Edits to a minibinder against Osmerus profilin-1

Target, profilin-1 from Osmerus: MSGWDGWLSNLMGDENNGLQEGAIVGHTPGQESVWVASPVGTLGKITVAEIKMLVGKDRSPLFSGALTVGGVKCTTLRDALLSEDVKTLDLKTKVYDGQPDTFGISIAKTPMALIICKGQKDTHGGVLNKRVSELAEKLQKAGY

Starting binder: SRDQRLKDEQIRILRRMVERNRGALNDNMLEALELIIADAETMTAEEALDYMELLGSAEELVSRVVKLAVDEYLARQ

All structures and outcomes described here were computed, and none rests on a binding measurement.

Mutant 1. The edits A40L/E60D replaced a helix 2 alanine and a loop glutamate, neither in steady contact with the target. Computed binding went up, and this mutant became the parent sequence. The new side chains made no steady contact either, but binder Y51 now reached target G126 and binder L54 reached target R78. Any benefit was probably indirect and could not be assigned to one edit.

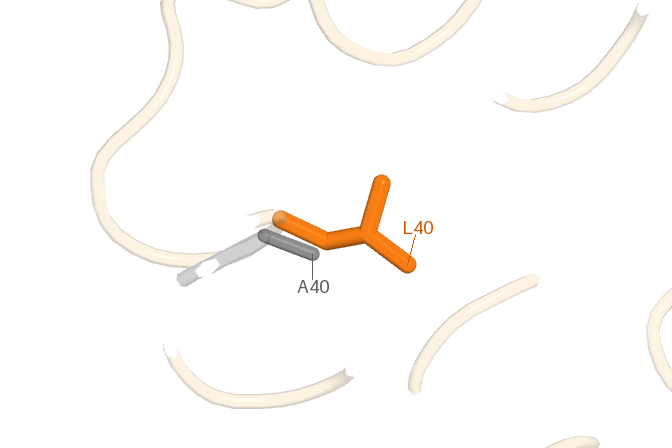
A40L, with no target residue near enough to draw; close-ups show old side chains in gray, new ones in orange and target residues in blue. Dashes in these pictures mark polar contacts in a single prediction; the text follows the consensus of the predictions, so the two can differ.

Mutant 2. D39F/L55V removed a helix 2 salt bridge to target K92 and shortened a helix 3 leucine resting against target R78. Computed binding went down sharply, and the complex could not be modelled reliably. Phenylalanine cannot balance a lysine's charge, and β-branched valine suits helices less well than leucine, so either edit may have contributed.

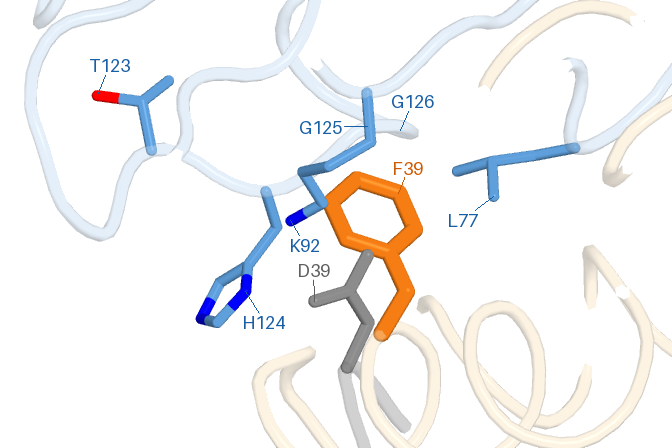
D39F, overlaid on the parent's pose, near target L77, K92 and H124.

Mutant 3. In L54R/E72K, the helix 3 leucine had touched target R78 and N129, and the helix 4 glutamate had touched target S60. A large drop in computed binding followed, with no dependable placement of the binder. Both edits added positive charge, which plausibly suited this surface poorly, especially beside target R78.

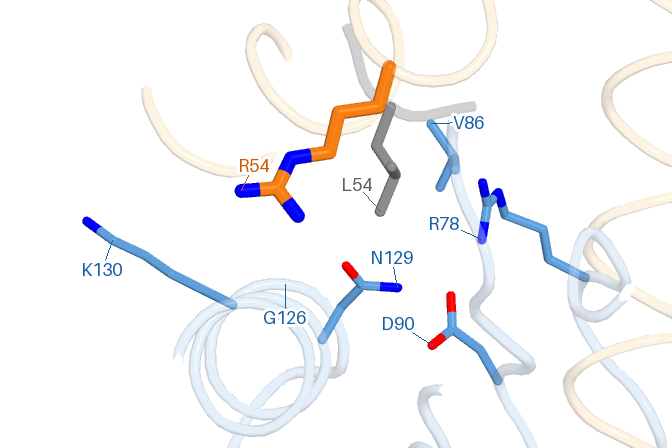
L54R, overlaid on the parent's pose, near target R78, D90 and N129.

Mutant 4. L55A/E72K trimmed the leucine beside target R78 and again reversed the charge next to target S60. Computed binding went down, and the binder's position was uncertain. Alanine would cover less of the arginine, but E72K, shared with mutant 3, could equally have been responsible.

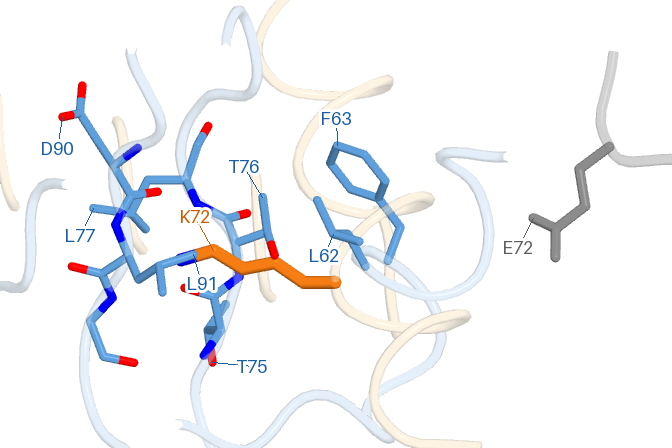
E72K, overlaid on the parent's pose, with target L62, F63, L77 and K92.

Mutant 5. L35K/E72S changed a helix 2 leucine lying against target T75, L77 and K92, along with the glutamate touching target S60. Computed binding fell steeply, and no trustworthy arrangement emerged. Lysine would bring a charge onto a partly nonpolar patch beside the like charge of target K92, a likely penalty, although E72S was not tested separately.

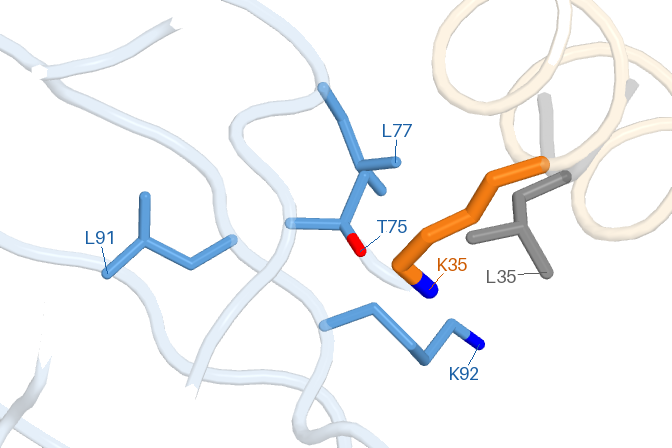
L35K, overlaid on the parent's pose, near target T75, L77 and K92.

Mutant 6. N28M/D39G altered two helix 2 residues: the asparagine had hydrogen-bonded to the backbone of target S64, and the aspartate had paired with target K92. The result was a large decrease in computed binding and an unresolved docking position. Neither replacement could supply the same polar interaction, and glycine may also have loosened the helix.

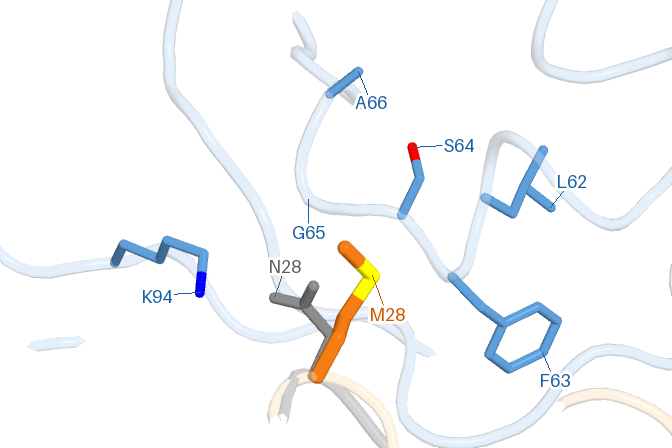
N28M, overlaid on the parent's pose, near target F63, S64 and K94.

Mutant 7. L35F/L61P replaced the leucine against target T75, L77 and K92, and a helix 4 leucine with no steady target contact. Computed binding went up greatly, making this the parent sequence. The binder shifted, with F35 lying against target T75, K92 and T102, while P61 made no steady contact. Binder N28 gained contact with target F63 and a hydrogen bond to target K94, and binder S57 bonded to target R78. Binder E31 and L68 lost target T75 and F63, respectively. The flat ring may have fitted the threonine and lysine carbons better, or proline may have set the start of helix 4; the two effects were not separated.

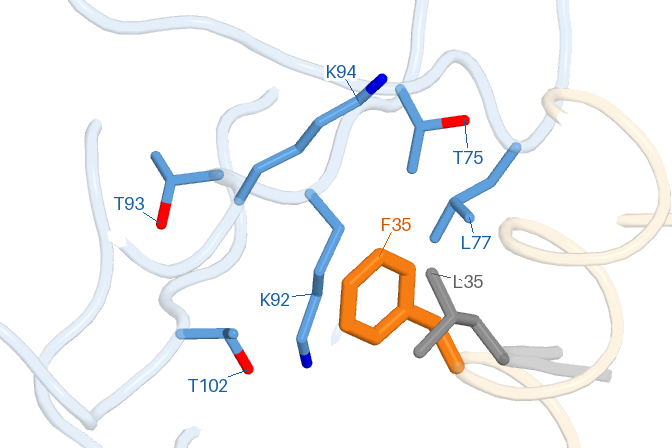
L35F with target T75, L77, K92 and T102.

Mutant 8. A32G/Y51W changed a helix 2 alanine that grazed target T75, T76 and L77, and a helix 3 tyrosine resting on target G125 and G126. Computed binding held level, so the parent sequence was kept. G32 remained marginal, while W51 kept both glycine contacts and added target D90. Binder F35 also reached target K94, and binder L55 reached target L77. Glycines leave the backbone exposed, which apparently accommodated either ring.

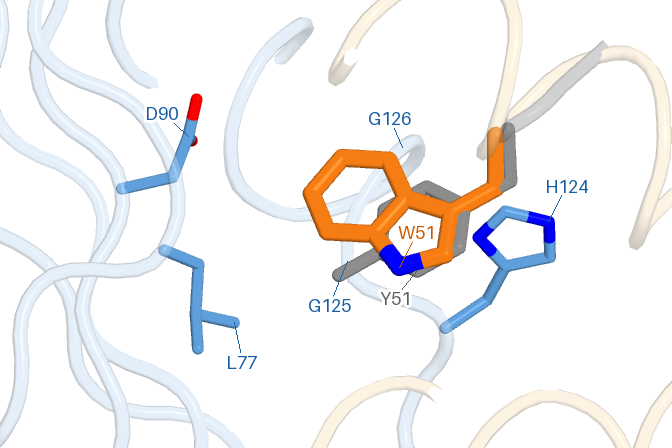
Y51W with target D90, G125 and G126.

Mutant 9. A32R/D60Y enlarged the alanine near target T75, T76 and L77 and replaced the loop aspartate, which in the current parent sequence touched target F63 and hydrogen-bonded to the backbone of target D79. Computed binding went far down, leaving the binder without a reliable position. Arginine may have been too large for the gap, and tyrosine probably could not reproduce the short aspartate's bond.

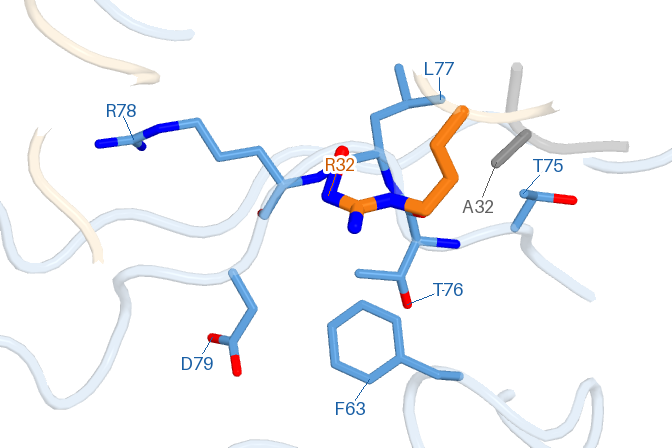
A32R, overlaid on the parent's pose, near target T75, T76 and L77.

Mutant 10. N26Y/I36F exchanged a loop asparagine bonded to the backbone of target F63 and a helix 2 isoleucine touching target L77. There was a steep fall in computed binding. Neither ring made steady contact, and binder N28 and M29 lost their packing against target F63. New contacts from binder F35 to target L77 and from binder D39 to target H124 and G125 did not compensate. The weakened hold around target F63 was a likely cause.

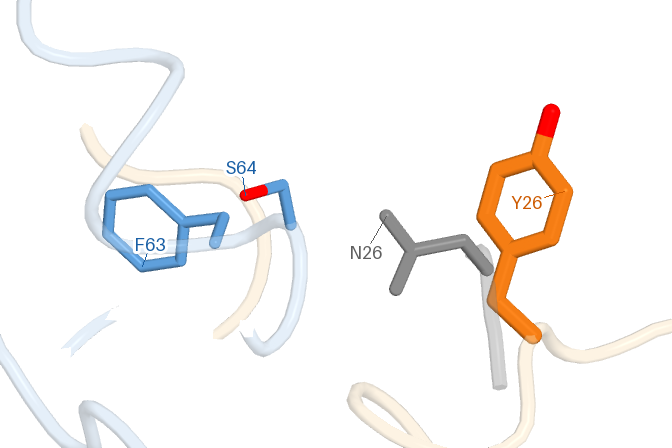
N26Y with target F63 and S64.

Mutant 11. N28Q/E47D lengthened an asparagine that lay along target F63, S64 and G65 and hydrogen-bonded to target F63, T75 and K94. It also shortened a helix 3 glutamate that brushed target H124. Computed binding was essentially unchanged, and neither edit was retained. Q28 kept the packing and the bond to target K94, D47 settled against target H124, and binder Y51 lost target G126. Preserving the amide seemed sufficient despite fewer hydrogen bonds.

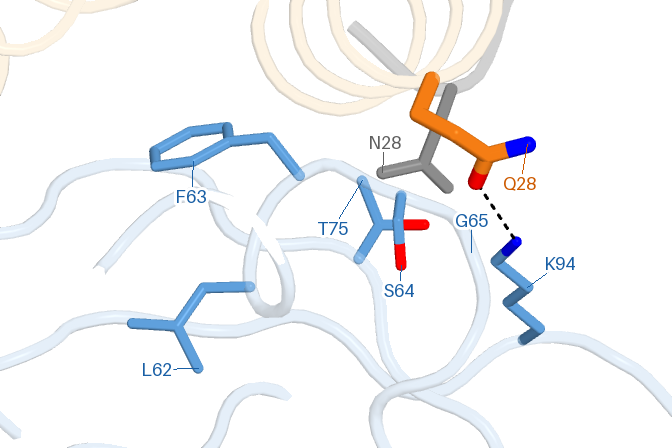
N28Q with target F63, S64, G65 and K94.

Mutant 12. N28K/M43R replaced the same asparagine, bonded to target F63, T75 and K94, and a loop methionine lying against target H124. Computed binding dropped markedly, and the modelled complex was unreliable. Lysine cannot accept a hydrogen bond from target K94 and would probably repel it, though the arginine may have added to the loss.

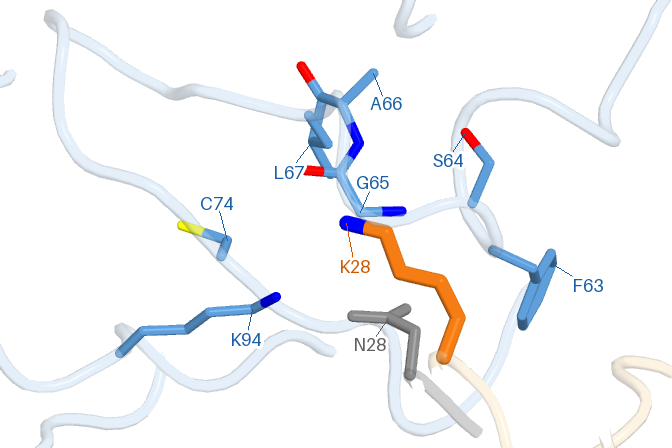
N28K, overlaid on the parent's pose, near target F63, S64 and K94.

Mutant 13. N28Q/L55P combined glutamine at the asparagine site beside target F63 and K94 with proline in place of the leucine on target R78. Computed binding stayed about the same, and the parent sequence stood. Q28 again bonded to target K94. P55 touched target V86 and its backbone bonded to target R78, while binder L54 and S57 lost their bonds to that arginine. Leucine thus appeared dispensable here, perhaps because one bond stood in for others.

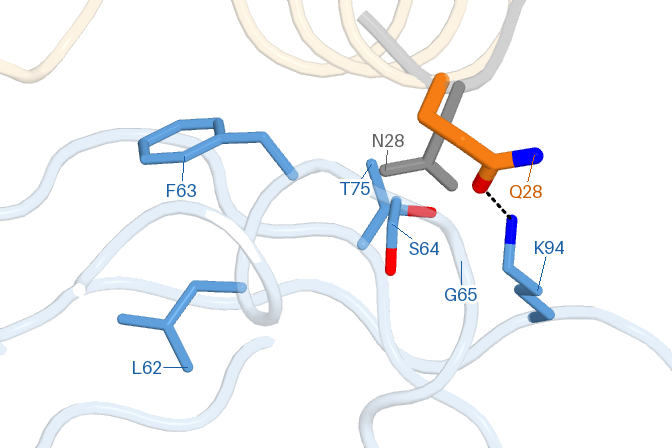
N28Q with target S64, G65 and K94.

Mutant 14. L55D/D60L replaced the leucine on target R78 and the aspartate that engaged target F63 and D79. Computed binding went down by a wide margin. D55 formed a salt bridge with target R78, but L60 made no steady contact and the binder moved. Binder N26 lost its bond to target F63, and binder N28 its packing on target F63 and S64. The new charge pair apparently could not offset these losses.

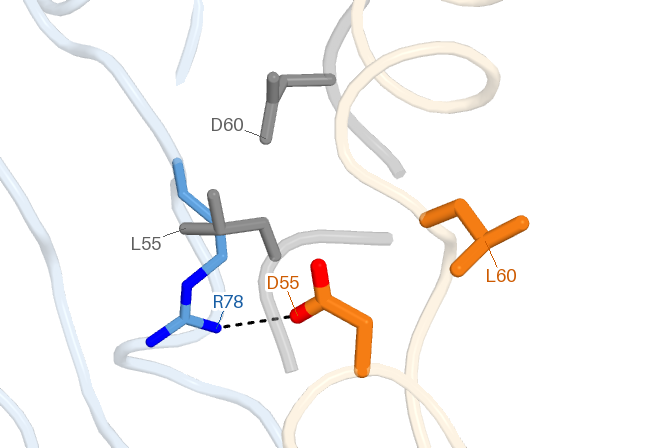
L55D/D60L with target R78, the old binder overlaid on the new pose.

Mutant 15. M43L/Y51F made conservative changes to the methionine on target H124 and the tyrosine over target G125 and G126. No clear change in computed binding resulted, and the edits were not carried forward. L43 still touched target H124, and F51 kept target G125 alone. Nonpolar bulk seemed adequate at 43, and the hydroxyl at 51 appeared unnecessary.

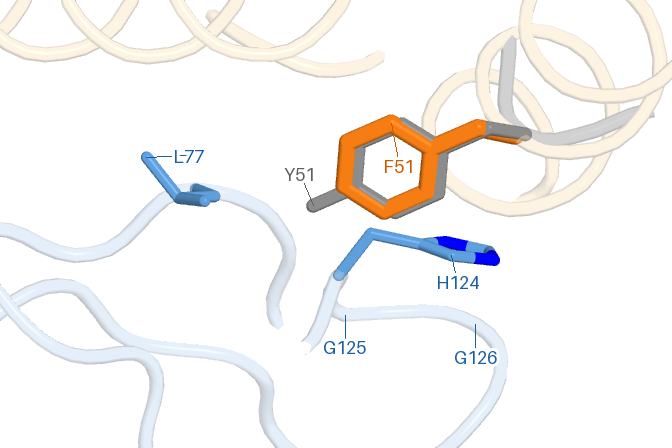
Y51F with target H124, G125 and G126.

Mutant 16. A32V/S57G changed the alanine skimming target T75, T76 and L77 and the helix 3 serine hydrogen-bonded to target R78. Computed binding declined heavily, with no convincing fit to the target. Since glycine had been tolerated at 32 while both mutants with larger residues fared badly, crowding was plausible. Loss of the serine hydroxyl offered another explanation.

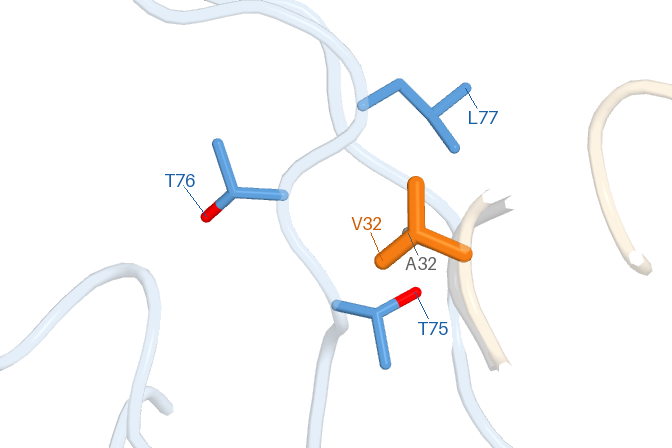
A32V with target T75, T76 and L77.

Mutant 17. N26G/Y51L removed the asparagine bonded to the backbone of target F63 and the ring covering target G125 and G126. The mutant showed a large loss of computed binding. G26 made no steady contact, L51 touched target R78 instead of the glycines, and binder N28 lost contacts with target F63, S64 and K94. As in mutant 10, replacing N26 coincided with disruption at N28, suggesting that it supports its neighbour, though the missing ring may also have mattered.

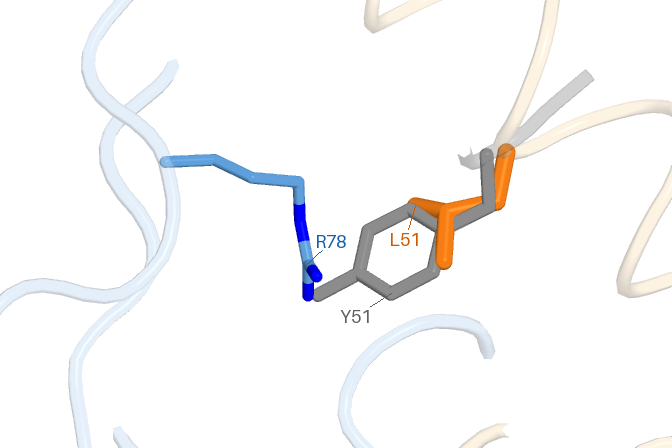
Y51L with target R78, the old binder overlaid on the new pose.

Mutant 18. L55Q/V62I altered the leucine on target R78 and a helix 4 valine touching target F63. Computed binding went down. Q55 kept target R78 and bonded to the backbone of target L77, while I62 touched target F63 and L77. However, binder N28 lost its packing against target F63 and S64, and its backbone bond moved from the former to the latter, which may have outweighed the gains.

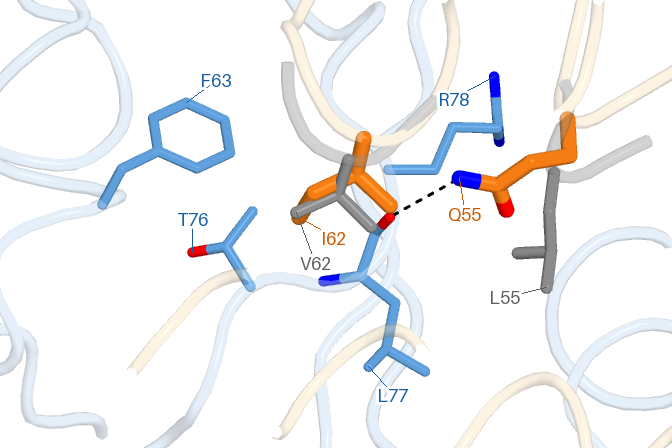
L55Q/V62I with target F63, L77 and R78.

The best design was mutant 7, which carried L35F/A40L/E60D/L61P and had a confidently modelled interface and far higher computed binding than the starting binder.

Final sequence: SRDQRLKDEQIRILRRMVERNRGALNDNMLEALEFIIADLETMTAEEALDYMELLGSAEDPVSRVVKLAVDEYLARQ

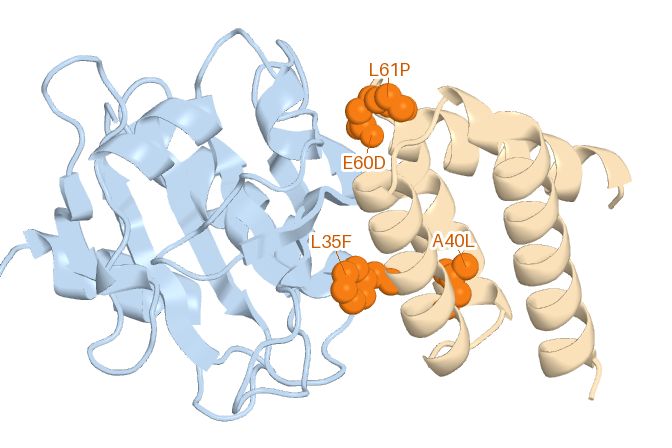
The final complex, with the target in pale blue, the binder in pale orange and side chains differing from the start as orange spheres.

Because edits came in pairs, the preferences at single positions remained inferences. The predictions favored a firm hold around target F63, with binder N26 bonding to its backbone, an amide at 28 also reaching target K94, and M29, D60 and V62 alongside. On helix 2, they favored phenylalanine at 35 against target T75, K92 and T102 (introduced together with P61), isoleucine at 36 on target L77, a small residue at 32, and acids at 31 and 39 facing target K94 and K92.

Elsewhere, the predictions favored methionine or leucine at binder position 43 against target H124, an aromatic ring at 51 by target G125, and L54, leucine or proline at 55, and S57 around target R78. They argued against adding positive charge near target R78, K92 or K94, enlarging position 32, replacing N26, D39 or D60, and gaining new contacts at the expense of those around target F63.